# Reading a minibinder interface on YedF

The target is the sulfurtransferase-like selenium metabolism protein YedF from Eubacteriales, possibly a single domain of it.

Target sequence: MILVEAEGLACPFPVIEAKKALRNSGSEDVVVRVDNEVAVGNLKRLAGSMQRDHSVEEVSVSVFEVTIKGETAEDAEAFKNTAPVFAEADSEYIVQISNKLMGAGNDELGAILMKSFIYSLSEQDRLPQAIVLYNTGVELTCEGSPLLEDLKTLDKAGVSILSCGLCLDFLGLKEKLAIGEITNMYRIAELIRSYRTARP

Starting minibinder, 73 residues: GEEEFDREFAALDREFDRGMAAVLEEFDPDDPGDREVMKALFANIFDRYEDKHGDIMRRRRAYRAARAARRSQ

Folding the sequences together gives this model.
């Protein structure tokens, strides 16, 4: 049994800590202690997403323990048969940004998510070698972009910020580039092929 | 005063950004199971942000009204 003490933690951190524990738990059960029902609901959702049995116990007033059952040997074998082979997480990488929005469906949310993603890069243990932008993603490096201050932080930290010149021209933005350098599609293709690529 | 409200807004913004970043680091939006969890977590983060932001706004409005009333006496 692995105990995750998450009392006092606000969303999303009880679920984040649970997921980290589950990544390495193997056949051991993970018990997450939380102090609010929102966390309980999200932990049940997490267990369901991993197809694992769970139980909930209120161990004292407003304190809950959510038990997420450990995987069996059969679960581990099924995972190996369907899981992709991952390269090591700590290798050099770049960030590829093909759109001013992160994700599809809601534009306001997508803009908020992209801003948060770029900010969070500056908080990582390993910064990308470069951020490569094309299509509408080049709008993020131009005058008026809400991300300019975050991009300046990354630039100061040594991250190359490279915007597709063809895309800037097409969108009428070449004169408005505010951070980083212009590059071409040949160099973009070379970078994407040569490095592990994070794609928000 | 006004400076304390500004600090509260800044702290709230940092809390929001930290939570969003943590979800994005640990979950893959291309995985259908992770996506469902992410949607719930984002909804909760936004709800908390809106609630706390509204509380700060209400308190600042009251502070400004009280200050304006003192100046008009």
């Amino acid at each position: 049994m692995i105990l995750v003490e998450a009392e006092g933690l606000a969303c999303p951190f009880p679920v984040i800590e649970a997921k980290k524990a589950l990544r390495n738990s193997g056949s051991e059960d993970v018990v997450v202690r939380v102090d609010n029902e929102v966390a309980v609901g999200n932990l049940k959702r997490l267990a369901g997403s991993m197809q694992r049995d769970h139980s909930v116990e209120e161990v004292s007033v407003s304190v809950f323990e959510v038990t997420i059952k450990g995987e069996t040997a059969e679960d581990a074998e099924a995972f190996k048969n369907t899981a992709p082979v991952f390269a090591e997480a700590d290798s050099e990488y770049i960030v590829q940004i093909s759109n001013k929005l992160m994700g599809a469906g809601n534009d306001e949310l997508g803009a908020i998510l992209m801003k948060s993603f770029i900010y969070s890069l500056s908080e990582q243990d390993r910064l990308p070698q470069a951020i490569v932008l094309y299509n509408t993603g080049v709008e993020l490096t131009c005058e008026g972009s809400p991300l300019l201050e975050d991009l300046k932080t990354l630039d100061k930290a040594g991250v190359s910020i490279l915007s597709c010149g063809l895309c800037l021209d097409f969108l009428g933005l070449k004169e408005k580039l505010a951070i980083g350098e212009i590059t071409n599609m040949y160099r973009i293709a070379e970078l994407i092929r040569s490095y592990r690529t994070a794609r928000p | 005063g006004e400076e304390e409200f500004d600090r509260e807004f800044a702290a709230l913004d940092r809390e929001f950004d930290r939570g969003m970043a943590a979800v994005l680091e640990e979950f893959d939006p291309d995985d259908p199971g992770d996506r469902e969890v992410m949607k719930a977590l984002f909804a909760n983060i936004f709800d908390r942000y809106e609630d706390k932001h509204g509380d700060i706004m209400r308190r600042r409005r009251a502070y400004r009204a009280a200050r304006a009333a003192r100046r008009s006496q």

The site includes the target's A10–P12 loop, a helix running through F13, I16 and K19, and another bearing N42 and R45. The binder meets it with two helices and their connecting loop. All structures and outcomes here are computed, with each edit's effect inferred from a modelled complex rather than measured. Edits always name binder residues, and each variant is made from the running best and compared with it.

## The connecting loop and helix 2

Binder F27 rests against target V15, I16, K19 and L46. Is F27Y likely to gain or lose affinity?

Prediction: Likely to lose a great deal, and the edit is dropped. No reliable complex emerges. The added hydroxyl may be hard to accommodate among largely nonpolar neighbours.

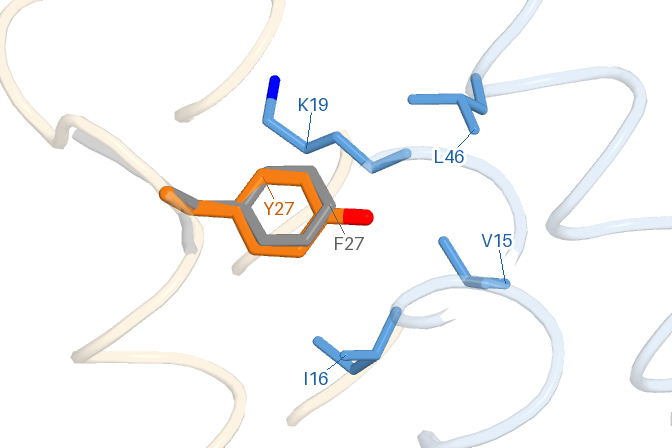
F27Y overlaid on the earlier pose near target V15, I16, K19 and L46, with the old side chain gray, the new one orange and target residues blue. The close-ups each come from a single predicted structure, whose polar contacts are dashed; the description keeps to bonds found in a majority of the models.

Binder E36 has no lasting contact, while R48 lies against target A10. What happens to affinity with E36Y+R48Q?

Prediction: Affinity rises, and this becomes the running best. The pose moves: Y36 lies against target R45, Q48 hydrogen-bonds to the target's C11 backbone, and F27 leaves target V15. Aromatic rings pair well with arginine, but either edit could be responsible.

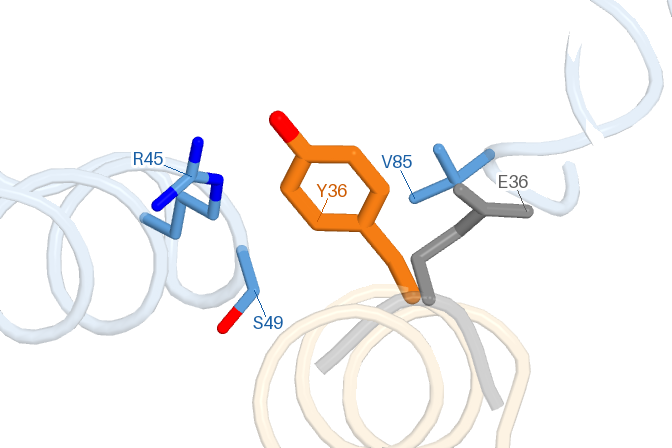
E36Y in the new pose, with target R45, S49 and V85.

Binder G19 grazes target P12 and F13, and Y36 covers target R45. Could G19A+Y36E cost the binder some grip?

Prediction: Yes, the grip loosens, so both edits are discarded. In a shifted pose A19 meets target P12, but E36 finds no stable partner and binder V37 leaves target L46. Losing the ring may matter, though G19A could contribute.

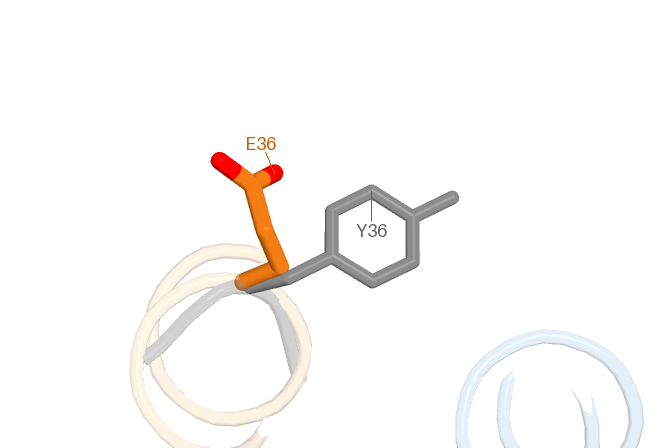
Y36E in the new pose, with no target residue near enough to draw.

The backbone of binder A43 hydrogen-bonds to target N184. How does A43W alter recognition?

Prediction: Recognition is essentially unchanged, and A43 stays. The binder repositions and W43 touches target S194 instead, perhaps trading one contact for another of similar worth.

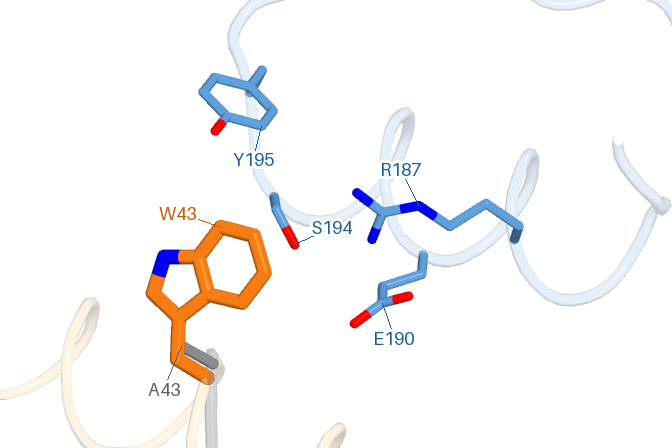
A43W in the new pose, with target R187, E190, S194 and Y195.

## Around the target's C11 and P12

Binder L41 nestles against target P12, V15 and N42, and I45 against target C11 and P12. What happens to binding if we go with L41F+I45Y?

Prediction: Binding gets much weaker, and the pair is rejected. The model cannot place the binder with confidence. Either ring may be too bulky for this patch.

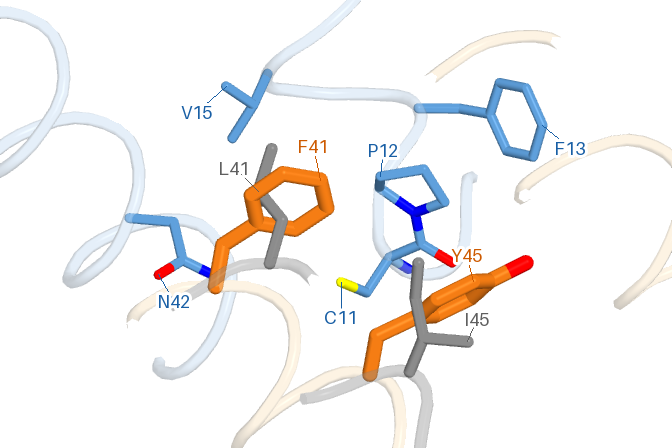
L41F+I45Y overlaid on the earlier pose, with target C11, P12, F13, V15 and N42.

Binder E15 only brushes target A10, while L41 sits on target P12, V15 and N42. Assess the likely effect of E15F+L41K on affinity.

Prediction: A large loss is likely, so neither edit is kept. No dependable pose forms. Burying lysine's charge would be costly, and both variants that replace L41 fare badly, although each carries a second edit.

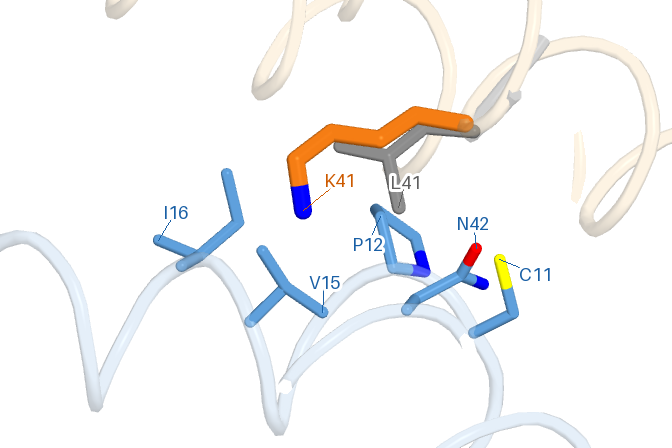
L41K overlaid on the earlier pose, with target C11, P12, V15, I16 and N42.

Binder Q48 hydrogen-bonds to the backbone of target C11. What happens to affinity when Q48L is introduced?

Prediction: Affinity holds steady, and Q48 remains. With the pose shifted, leucine merely skims target A10 and C11. Its side chain cannot hydrogen-bond, so that bond appears dispensable.

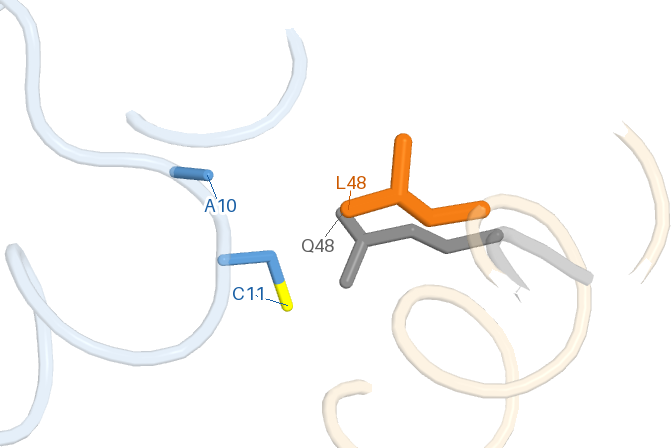
Q48L in the new pose, with target A10 and C11.

## Along helix 2 and across to helix 1

Binder G33 makes glancing contact with target S49. Could G33A weaken the grip?

Prediction: No, the grip stays about as before, and the edit is set aside. The pose adjusts and the new methyl rests on target S49, apparently too small an addition to matter.

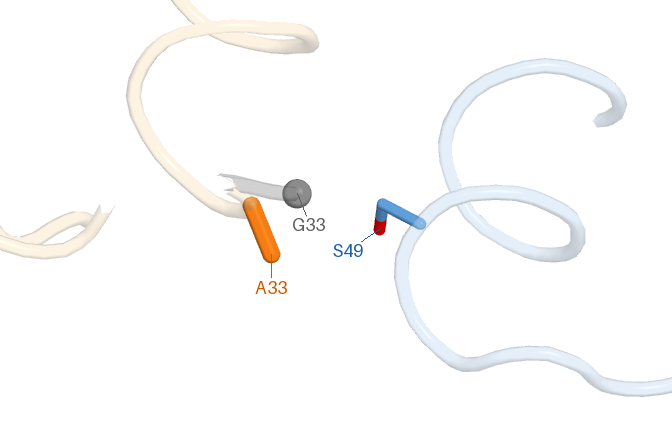
G33A in the new pose, with target S49.

Binder K39 just reaches target E190. How does K39Y affect recognition?

Prediction: Recognition hardly changes, so K39 stays. Y39 has no consistent partner, and binder V37 leaves target L46 as the pose moves. The lysine's faint contact probably contributes little.

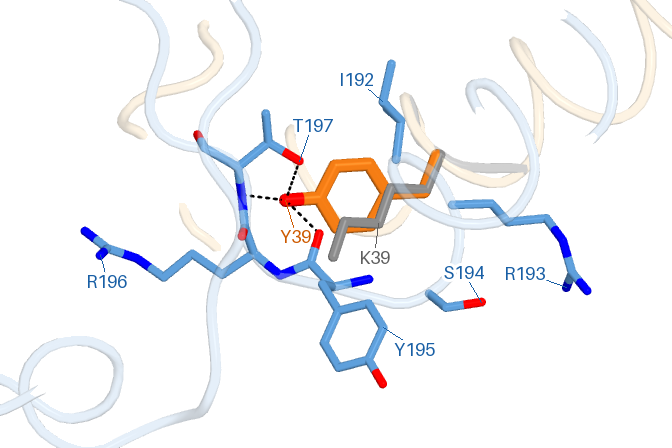
K39Y in the new pose, with target residues I192 through T197.

Binder R35 has no regular contact, and Y36 lies on target R45. What does R35M+Y36S do to binding?

Prediction: Binding gets weaker, and the pair is dropped. M35 has no regular contact either, and S36 scarcely reaches target R45. The shifted pose brings binder F27 onto target V15 and V37 onto target R45, without making up the loss. Both replacements of Y36 accompany a decline, which suggests the ring helps, though neither isolates it.

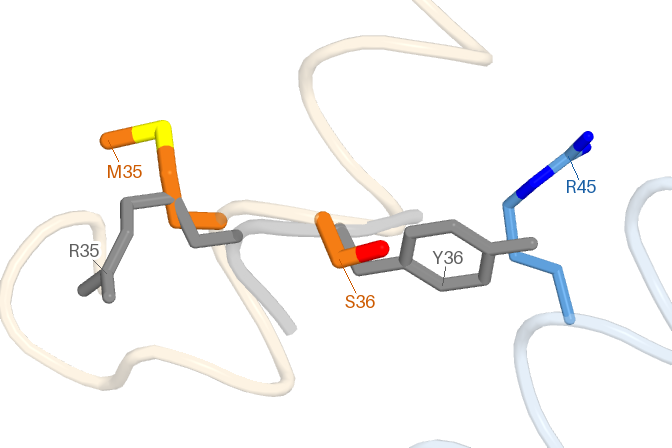
R35M+Y36S in the new pose, with target R45.

Binder A22 touches target F13 and I16, and A40 touches target R45. Binder E26 lies along target I16 and K20 and forms a salt bridge with target R23, as D34 does with target K19. Is A22V+E26Q+D34G+A40E likely to raise or lower affinity?

Prediction: Likely to lower it sharply, and nothing carries forward. No trustworthy complex results. Lost salt bridges, crowding where the alanines sat, or a helix loosened by glycine could each contribute.

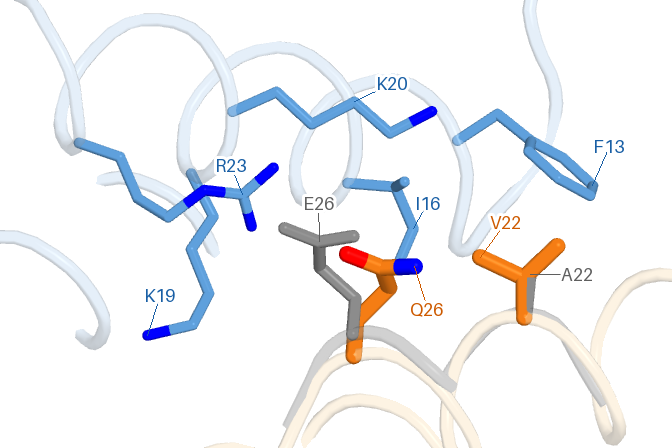
A22V and E26Q overlaid on the earlier pose, with target F13, I16, K19, K20 and R23.

Binder K39 grazes target E190, and D47 hydrogen-bonds to target N184. What happens to affinity with K39R+D47Q?

Prediction: Affinity holds steady, and the running best stands. Neither new residue keeps a partner, while binder Q48 settles against target C11. The D47 bond seems expendable here.

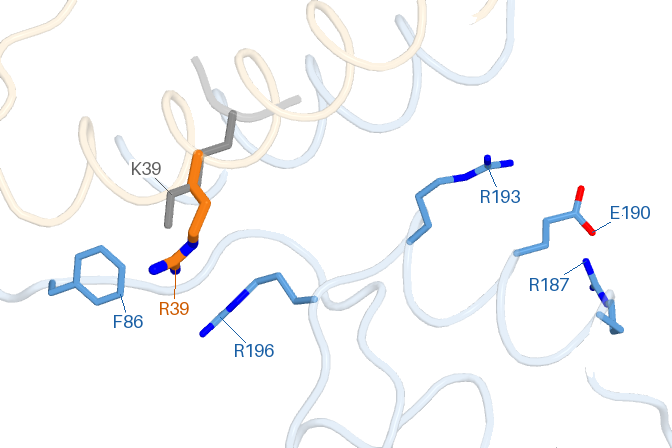
K39R with target F86, R187, E190, R193 and R196.

Binder I45 covers target C11 and P12, and Q48 bonds to the target's C11 backbone. Could I45V+Q48E cost some grip?

Prediction: Yes, the grip loosens, and both edits are discarded. In a shifted pose V45 keeps the same partners, while E48 only brushes target A10 and C11. Since Q48L loses the same bond harmlessly, valine's smaller surface or glutamate's charge is the likelier cause.

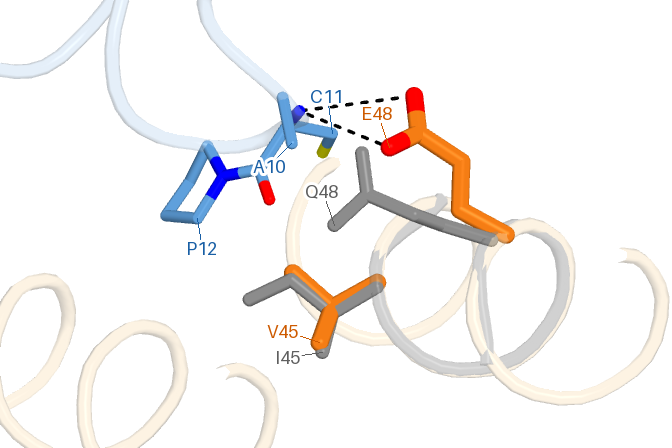
I45V+Q48E in the new pose, with target A10, C11 and P12.

Binder V23 touches target P12, D34 pairs with target K19, A40 meets target R45, and D51 skims target K174. How does V23F+D34N+A40G+D51E alter recognition?

Prediction: Recognition worsens greatly, and the variant is rejected. Its placement is too uncertain to read contacts. A ring crowding target P12 or the loss of charge opposite target K19 might explain this, but the edits cannot be separated.

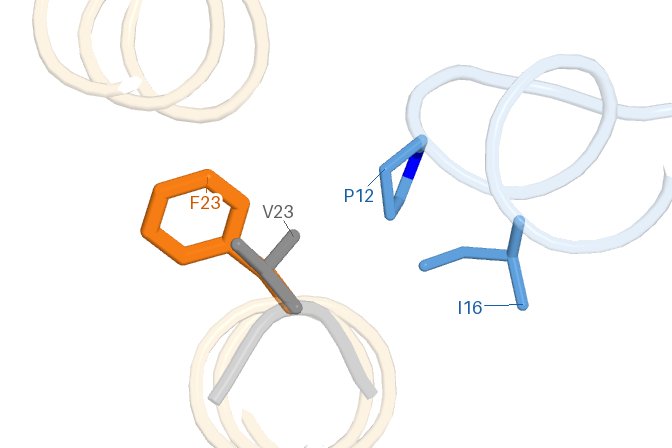
V23F overlaid on the earlier pose, with target P12 and I16.

## The edges of the site

Binder E26 lies along target I16 and K20 and forms a salt bridge with target R23. What happens to binding if we go with E26W?

Prediction: It improves, giving a new running best. W26 spreads across all three residues, while binder F27 regains target V15 and Q48 presses against target C11. The broad ring probably gains more from covering isoleucine and the long lysine and arginine side chains than the exposed salt bridge supplied.

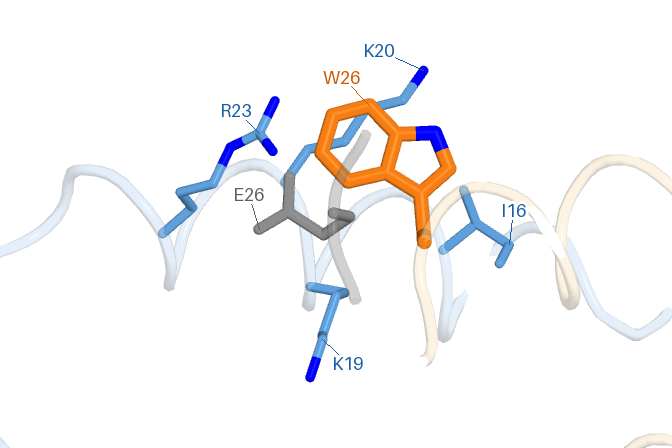
E26W with target I16, K19, K20 and R23.

Binder F42 now rests on target Y186. Assess whether F42R is likely to gain or lose affinity.

Prediction: Likely neither, and F42 is retained. R42 also rests on target Y186, where its flat guanidinium group may stand in for the ring.

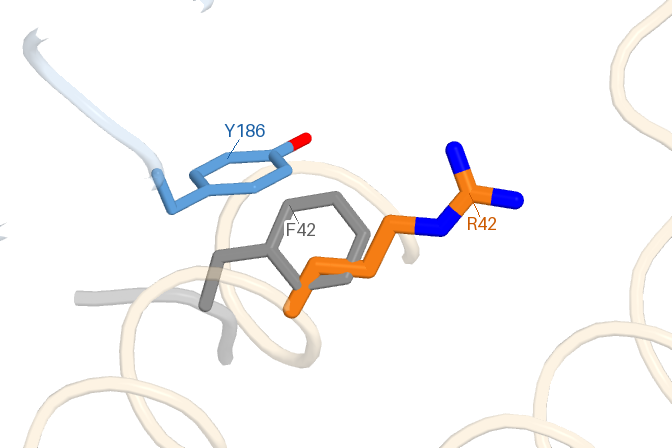
F42R with target Y186.

Binder K39 still only grazes target E190. What happens to affinity when K39R is introduced alone?

Prediction: Affinity holds steady, so lysine stays. The pose shifts, R39 finds no lasting partner, and binder Q48 loses its packing on target C11. This position again seems to matter little.

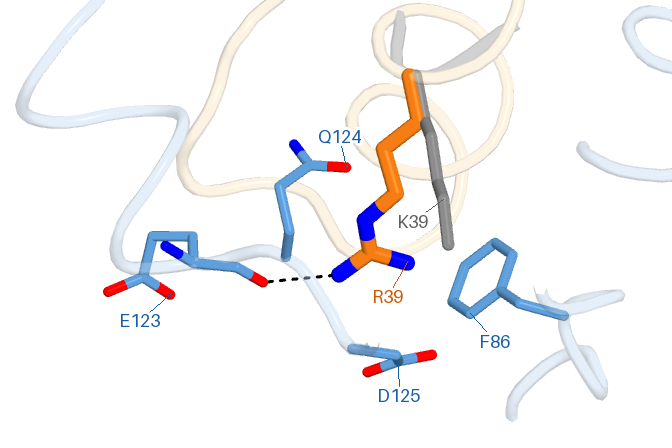
K39R in the new pose, with target F86, E123, Q124 and D125.

Binder L24 and H53 have no stable contacts, D34 pairs with target K19, and N44 lies against target C11 and V38. Could L24R+D34E+N44S+H53Y cost some grip?

Prediction: No, the grip tightens, and all four edits are kept. E34 preserves the salt bridge, S44 hydrogen-bonds to target N42, and Y53 reaches target L166. R24 has no stable contact, and binder F27 leaves target V15. The serine's bond or the tyrosine's added surface may help, but no single edit can take the credit.

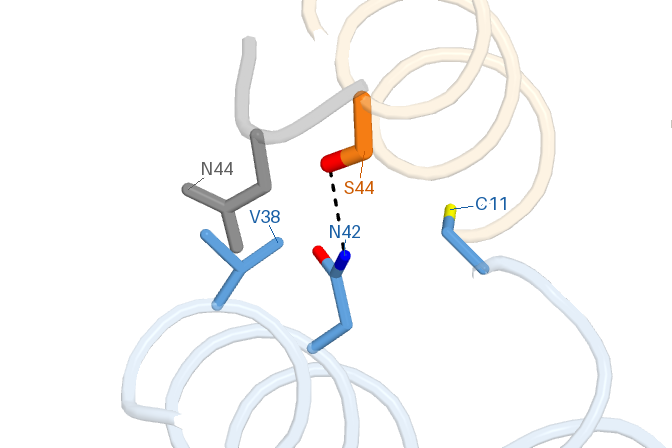
N44S with target C11, V38 and N42.

## What this target wants

The best design combines L24R+E26W+D34E+E36Y+N44S+R48Q+H53Y. It is predicted to bind far better than the start, with a confidently modelled interface.

Final sequence: GEEEFDREFAALDREFDRGMAAVREWFDPDDPGERYVMKALFASIFDQYEDKYGDIMRRRRAYRAARAARRSQ

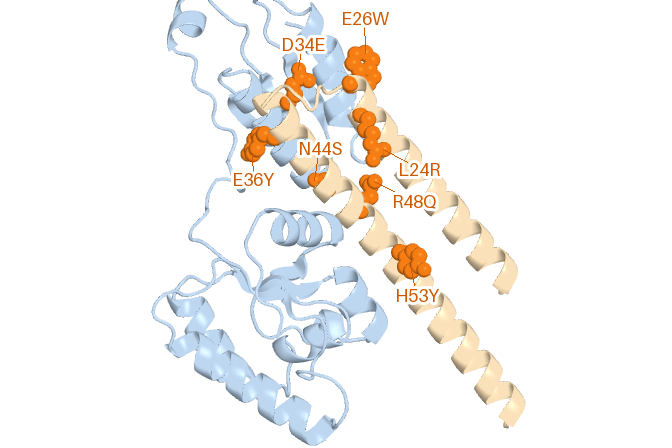
The final complex, with the target pale blue, the binder pale orange and side chains that differ from the start as orange spheres.

The predictions favor a nonpolar centre: binder F27 against target I16, K19 and L46, with L41 and I45 around target P12. Around it they favor aromatic rings on long basic side chains, with W26 over target I16, K20 and R23 and Y36 on target R45. Of the retained edits, only E26W has its benefit isolated.

The best model also has an acid at binder position 34 facing target K19, a small polar S44 at target N42, and Y53 on target L166. Binder positions 33, 39, 42, 43 and 48 each tolerate a substitution without predicted gain.

The predictions argue against tyrosine at binder position 27. Less directly, since these edits come in groups, they discourage bulk or charge at 41, resizing 45, removing the ring at 36, neutralising 34, and replacing the small residues at 22, 23 and 40.